Nanobody mutations against an integrase SAM-like N-terminal domain

The target is a bacterial integrase SAM-like N-terminal domain-containing protein.

Target sequence: MNEQKQLSEVIDLWKIDKKQYVKKSSFSAYTLLIENHLLPNFGNKIAIEEADVQNFVFQKLETGLSHKTIKDILIVLKMILKFGAKNKWLQYTPFDIQFPTEREKHTIEVLTKSDQKK

Starting nanobody, numbered sequentially along the chain: QVQLVESGGGLVQAGGSLRLACIASGRTFSIDITAWFRQAPGKEREFVAAIYSTDGGTYYGESVKGRFTISRDNAKNTVYLQMNRLKPEDTAVYFCAATEEDTLDRDKPSYYQFWGQGTQVTVSS

Co-folded model of the target and the binder:
Amino acid sequence: MNEQKQLSEVIDLWKIDKKQYVKKSSFSAYTLLIENHLLPNFGNKIAIEEADVQNFVFQKLETGLSHKTIKDILIVLKMILKFGAKNKWLQYTPFDIQFPTEREKHTIEVLTKSDQKK
Amino acid sequence: QVQLVESGGGLVQAGGSLRLACIASGRTFSIDITAWFRQAPGKEREFVAAIYSTDGGTYYGESVKGRFTISRDNAKNTVYLQMNRLKPEDTAVYFCAATEEDTLDRDKPSYYQFWGQGTQVTVSS
């Protein structure tokens, strides 16, 4: 029962469990975030460190993802990590992740739209 | 077992402010999300705001975004809802709710295990 697993393996087991309790649309949303963001960045990891999650957040911000989307990805990650820790497949310590101010992003979008009018 | 008690409701004029408190007792360390919902007469419960215990992430319904602020004081096991620039449309019974399960469906009442009795907020014109 104390067999360590990669995150990808914990995700597979989590999906089987979670599918029983959630609506199809919610499950599809979780699956989308897992496939696009969690598996590519963390799937082969047996330990996920706060620094790696912080770097992931900064990288996703650079690609233009909103704070809301990134925070949703982290919520799904935490759900999976808690599930894995409860089953003793991995260890989980809560993260303290920093986000920059959204005001700067909003100001840039407004300027871009104004420039396009020209 | 978690018990929630709301306070701070009352009568206020439009444009005014109120601060609601939700005091939690029992096994409060297991709570993952605390939220506020509201229900006006004859209407369904509406999501107002939520706060995640792990990272303090906050989320708001569109009708209150920019006017309401949810916050947490872990030392007092209390979640606050600061309500500014109140409108008559904000008149409702405000309920505190909590769940021991993380979810992206934070705006769905069905995901919340524990509920307070509610506190009335009345905004007069």

All structures and binding effects here are computed, and nothing has been measured.

1. The binder's L104, in CDR3, packs against target Y30, D72, I75 and V76. Does L104K bring stronger predicted binding than the starting design, our first template? Result: No, predicted binding weakens. The variant finds no reliable pose, probably because a charged lysine suits this largely nonpolar patch poorly.

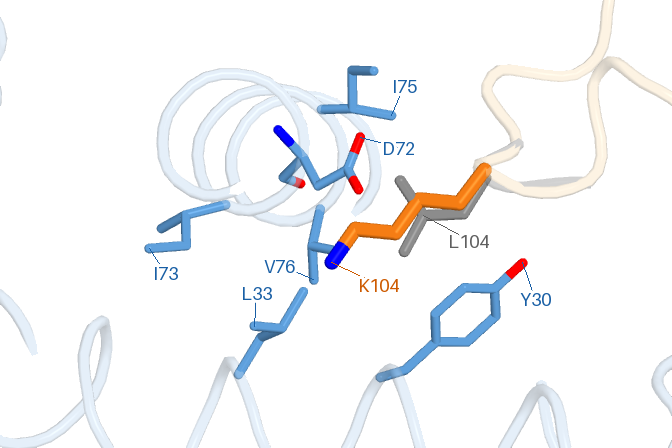
L104K, overlaid on the template's pose near target Y30, D72, I75 and V76, with the old side chain gray, the new one orange and target residues blue. These views use one predicted model apiece and draw its polar contacts as dashes; some don't hold up in repeat predictions, and the text doesn't count them.

2. In CDR2, D55 forms a salt bridge with target K78. Is predicted binding worse or better with D55A? Result: Better, and D55A joins the template. A55 packs against target L74, and binder Y59 gains a hydrogen bond to target D72. A small nonpolar group may let the loop settle more closely.

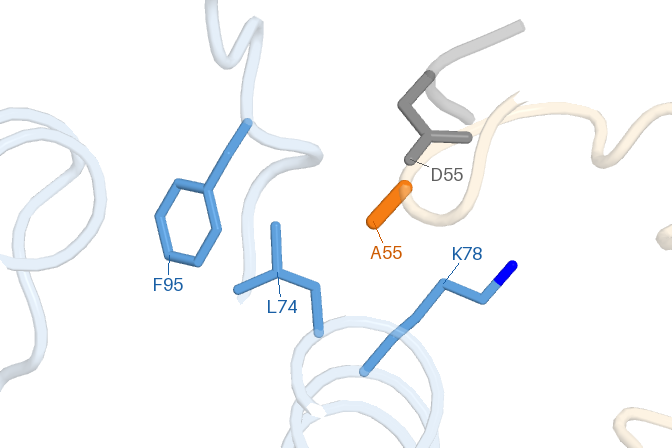
D55A with target L74, K78 and F95.

3. R106, in CDR3, forms a salt bridge with target D72, though it lies near the positive target K68. Does R106Y represent an improvement? Result: No, a large predicted regression. The binding pose becomes uncertain. Tyrosine cannot supply the charge that pairs with D72, and its ring may fit badly.

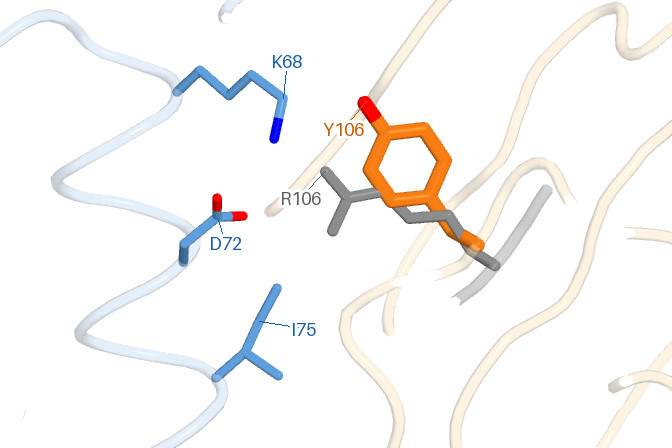
R106Y with target K68, D72 and I75.

4. Y52, in CDR2, rests against target I75. Does Y52N strengthen predicted binding? Result: No, it weakens sharply. No dependable pose emerges, and the small polar amide probably cannot replace the ring's broad packing surface.

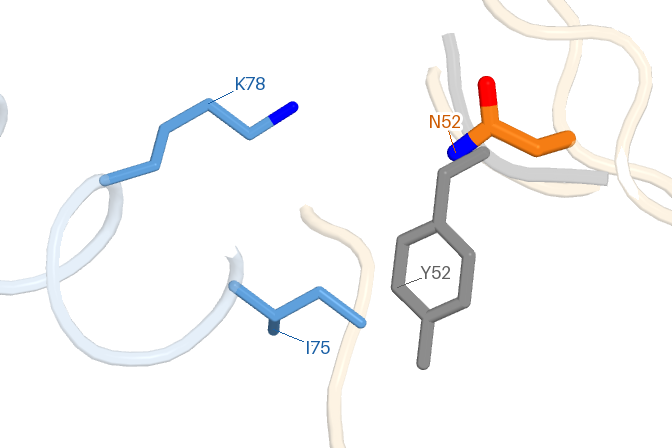
Y52N with target I75 and K78.

5. D105, in CDR3, hydrogen-bonds to target S26. Does binding get worse or better with D105E? Result: Neither, by prediction, so the template stands. The longer acid keeps the bond to S26, suggesting some tolerance for length, while binder Y59 loses its packing on target K68.

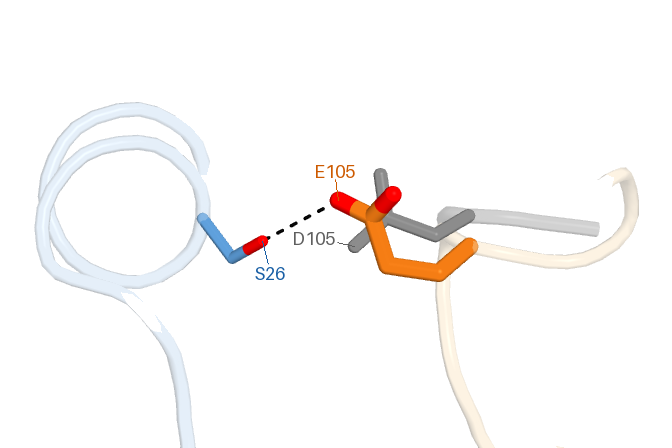
D105E with target S26.

6. Y59, in CDR2, packs on target K68 and I75 and hydrogen-bonds to D72. CDR3's D102 forms salt bridges with target K78 and K82 and touches M79. Are Y59Q and D102S together an improvement? Result: No, a steep regression is predicted, with no convincing pose. Losing the ring, the charge or both could be responsible.

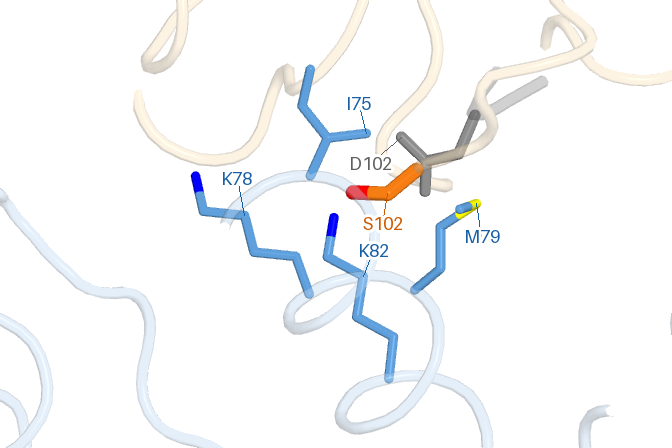
D102S with target I75, K78, M79 and K82.

7. Y52 is still the template's contact with target I75. Does Y52L give stronger binding? Result: No, modelled binding is far weaker. The variant has no trustworthy pose, suggesting that hydrophobic character alone cannot replace tyrosine's flat shape and reach.

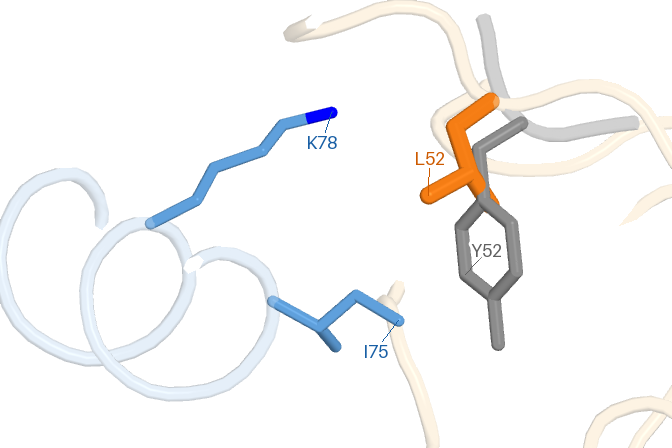
Y52L with target I75 and K78.

8. Y52F removes just the hydroxyl from the ring lying on target I75. Is binding worse or better? Result: Worse, the prediction says, though less so than with asparagine or leucine. The pose is again uncertain. Both ring and hydroxyl seem to matter, although the contacts do not explain the hydroxyl's role.

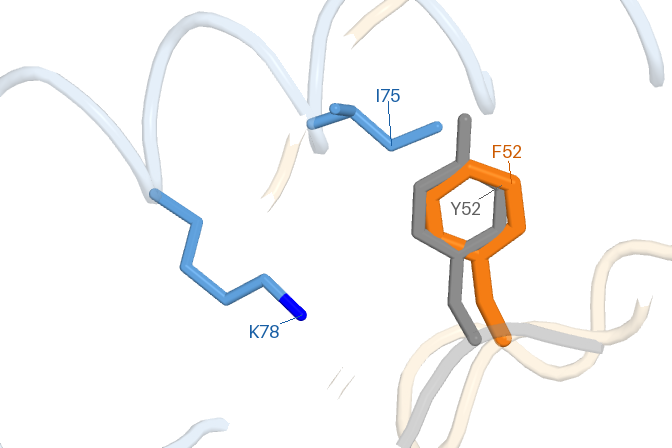
Y52F with target I75 and K78.

9. Binder Y59 contacts target K68, D72 and I75, while binder D105 hydrogen-bonds to target S26. Does Y59Q combined with D105L improve the design? Result: No, it is predicted to be much worse, and no firm pose is found. Y59Q is a suspect because step 6 shares it, but leucine also cannot hydrogen-bond to S26, and neither mutation is tested alone.

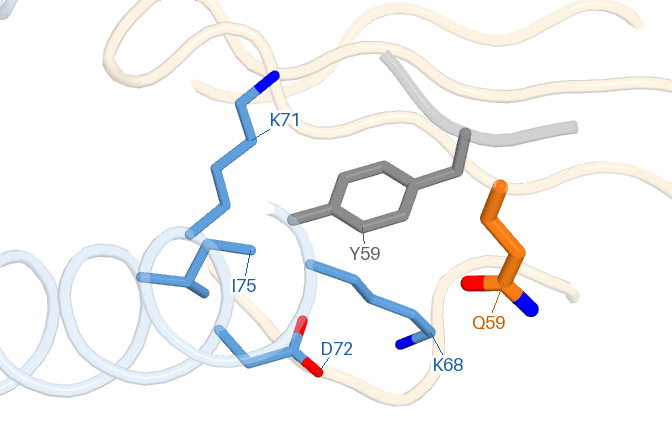
Y59Q with target K68, K71, D72 and I75.

10. G57, in CDR2, has no steady contact with the target. Does G57A produce stronger binding? Result: Yes, stronger binding is predicted, and G57A enters the template. A57 packs on target K71. Nearby, binder S53 gains a hydrogen bond to target K78 and binder T54 packs on target L74 and I75, although binder D102 loses its salt bridge to target K82. The added methyl may both fill space and steady the loop.

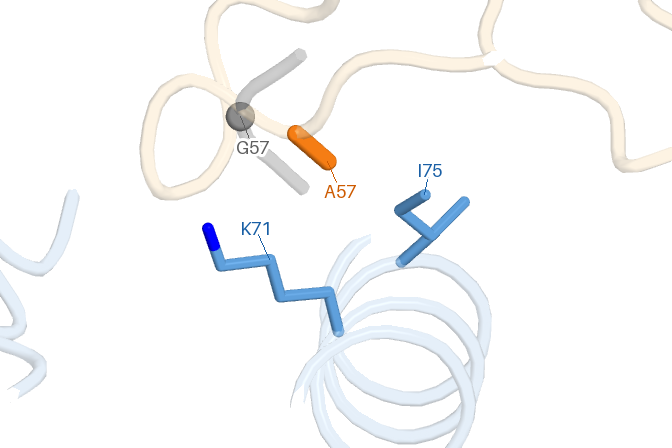
G57A with target K71 and I75.

11. Binder R106 still pairs with target D72. Does binding get worse or better with R106G? Result: Worse, according to the model. Glycine makes no lasting contact, and a new backbone hydrogen bond from binder A55 to target K71 apparently fails to compensate. Together with step 3, this points to the value of the salt bridge.

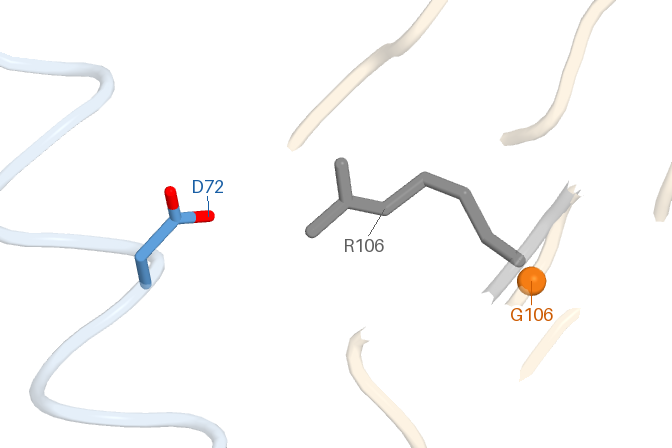
R106G with target D72.

12. T54, in CDR2, packs on target L74 and I75 and hydrogen-bonds to K78. Is T54V an improvement? Result: No, predicted binding is about the same, and the template keeps threonine. The similarly shaped valine packs on L74, I75 and K78, perhaps offsetting the lost hydrogen bond.

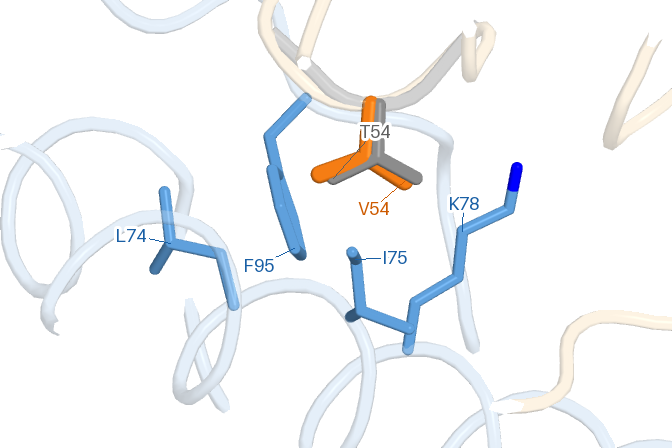
T54V with target L74, I75, K78 and F95.

13. Binder T54 contacts target L74, I75 and K78, while CDR3's K108 only grazes target K23. Do T54V and K108E together bind more strongly than the template? Result: Yes, in the prediction, and both are carried forward. V54 packs on L74 and K78, and E108 forms a salt bridge with K23. Since T54V alone changes little, the gain probably comes from replacing a like charge with an opposite one.

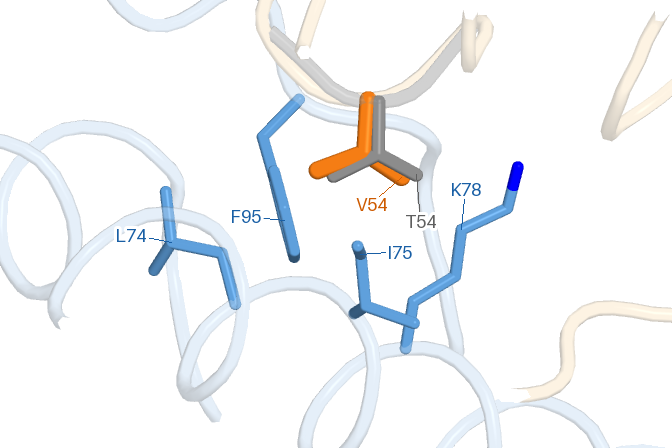
T54V with target L74, I75, K78 and F95.

14. In CDR3, T103 hydrogen-bonds to target Y30, and D105 to target S26. Is binding worse or better with T103S plus D105E? Result: Neither, as modelled, so the template is unchanged. S103 only brushes target K18, Y30, I75 and M79. E105 packs on target V22, S26 and Y30 and hydrogen-bonds to S26 and Y30, possibly making up for what position 103 loses.

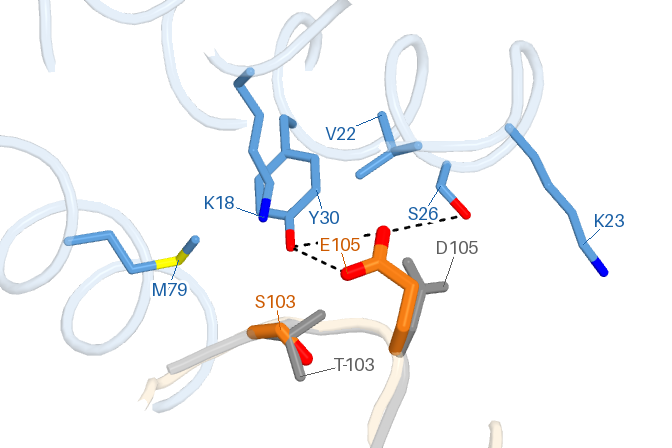
D105E and T103S with target K18, V22, K23, S26, Y30 and M79.

15. D32, in CDR1, forms salt bridges with target K78 and K82. Does D32Y represent an improvement? Result: No, a large regression is predicted. Y32 packs on these lysines and hydrogen-bonds to K82, and binder D102 regains its salt bridge to K82. Even so, a neutral ring seems a poor substitute for an acid here.

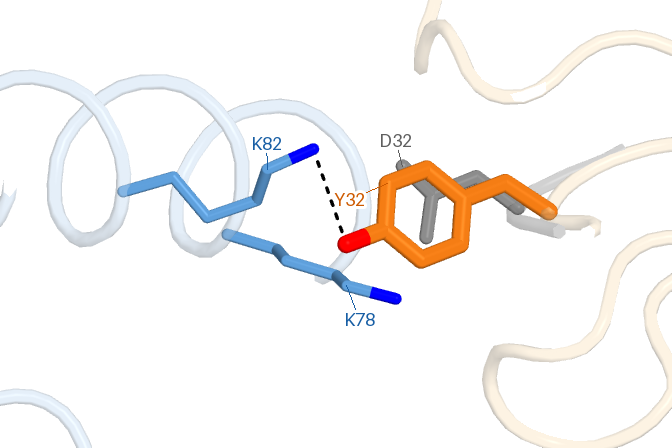
D32Y with target K78 and K82.

The best design is the template from step 13, carrying T54V, D55A, G57A and K108E. Its predicted binding is far better than the starting design's, and its modelled interface is moderately confident.

Final sequence: QVQLVESGGGLVQAGGSLRLACIASGRTFSIDITAWFRQAPGKEREFVAAIYSVAGATYYGESVKGRFTISRDNAKNTVYLQMNRLKPEDTAVYFCAATEEDTLDRDEPSYYQFWGQGTQVTVSS

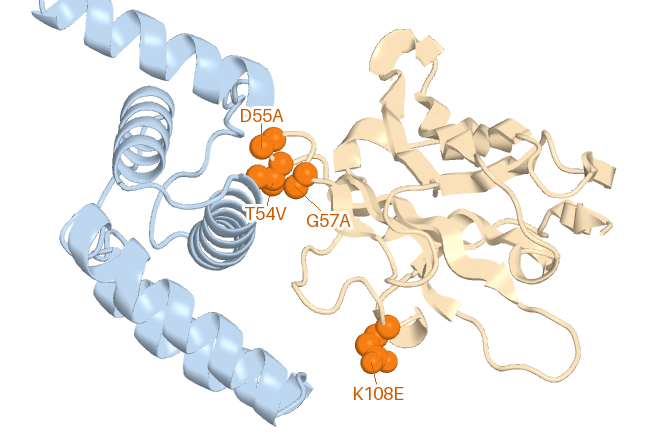
The final complex, with the target pale blue, the binder pale orange and side chains that differ from the start as orange spheres.

The predictions favor a binder that covers the nonpolar surface around target I75 and complements the surrounding charges. Packing comes from binder L104, Y52 and probably Y59, with tyrosine preferred at 52 even over phenylalanine. In CDR2, alanine suits positions 55 and 57, near target K71, while 54 accepts threonine or valine.

Among charged residues, the predictions favor binder D32 facing target K78 and K82, R106 facing target D72, and probably E108 facing target K23. Binder D102 also pairs with K78, though its contribution is never isolated. Either acid serves at 105 beside target S26. They disfavor lysine at 104, replacing Y52, and removing the charge at 32 or 106. Not every salt bridge is worth keeping, however: at 55, alanine is predicted to do better than aspartate.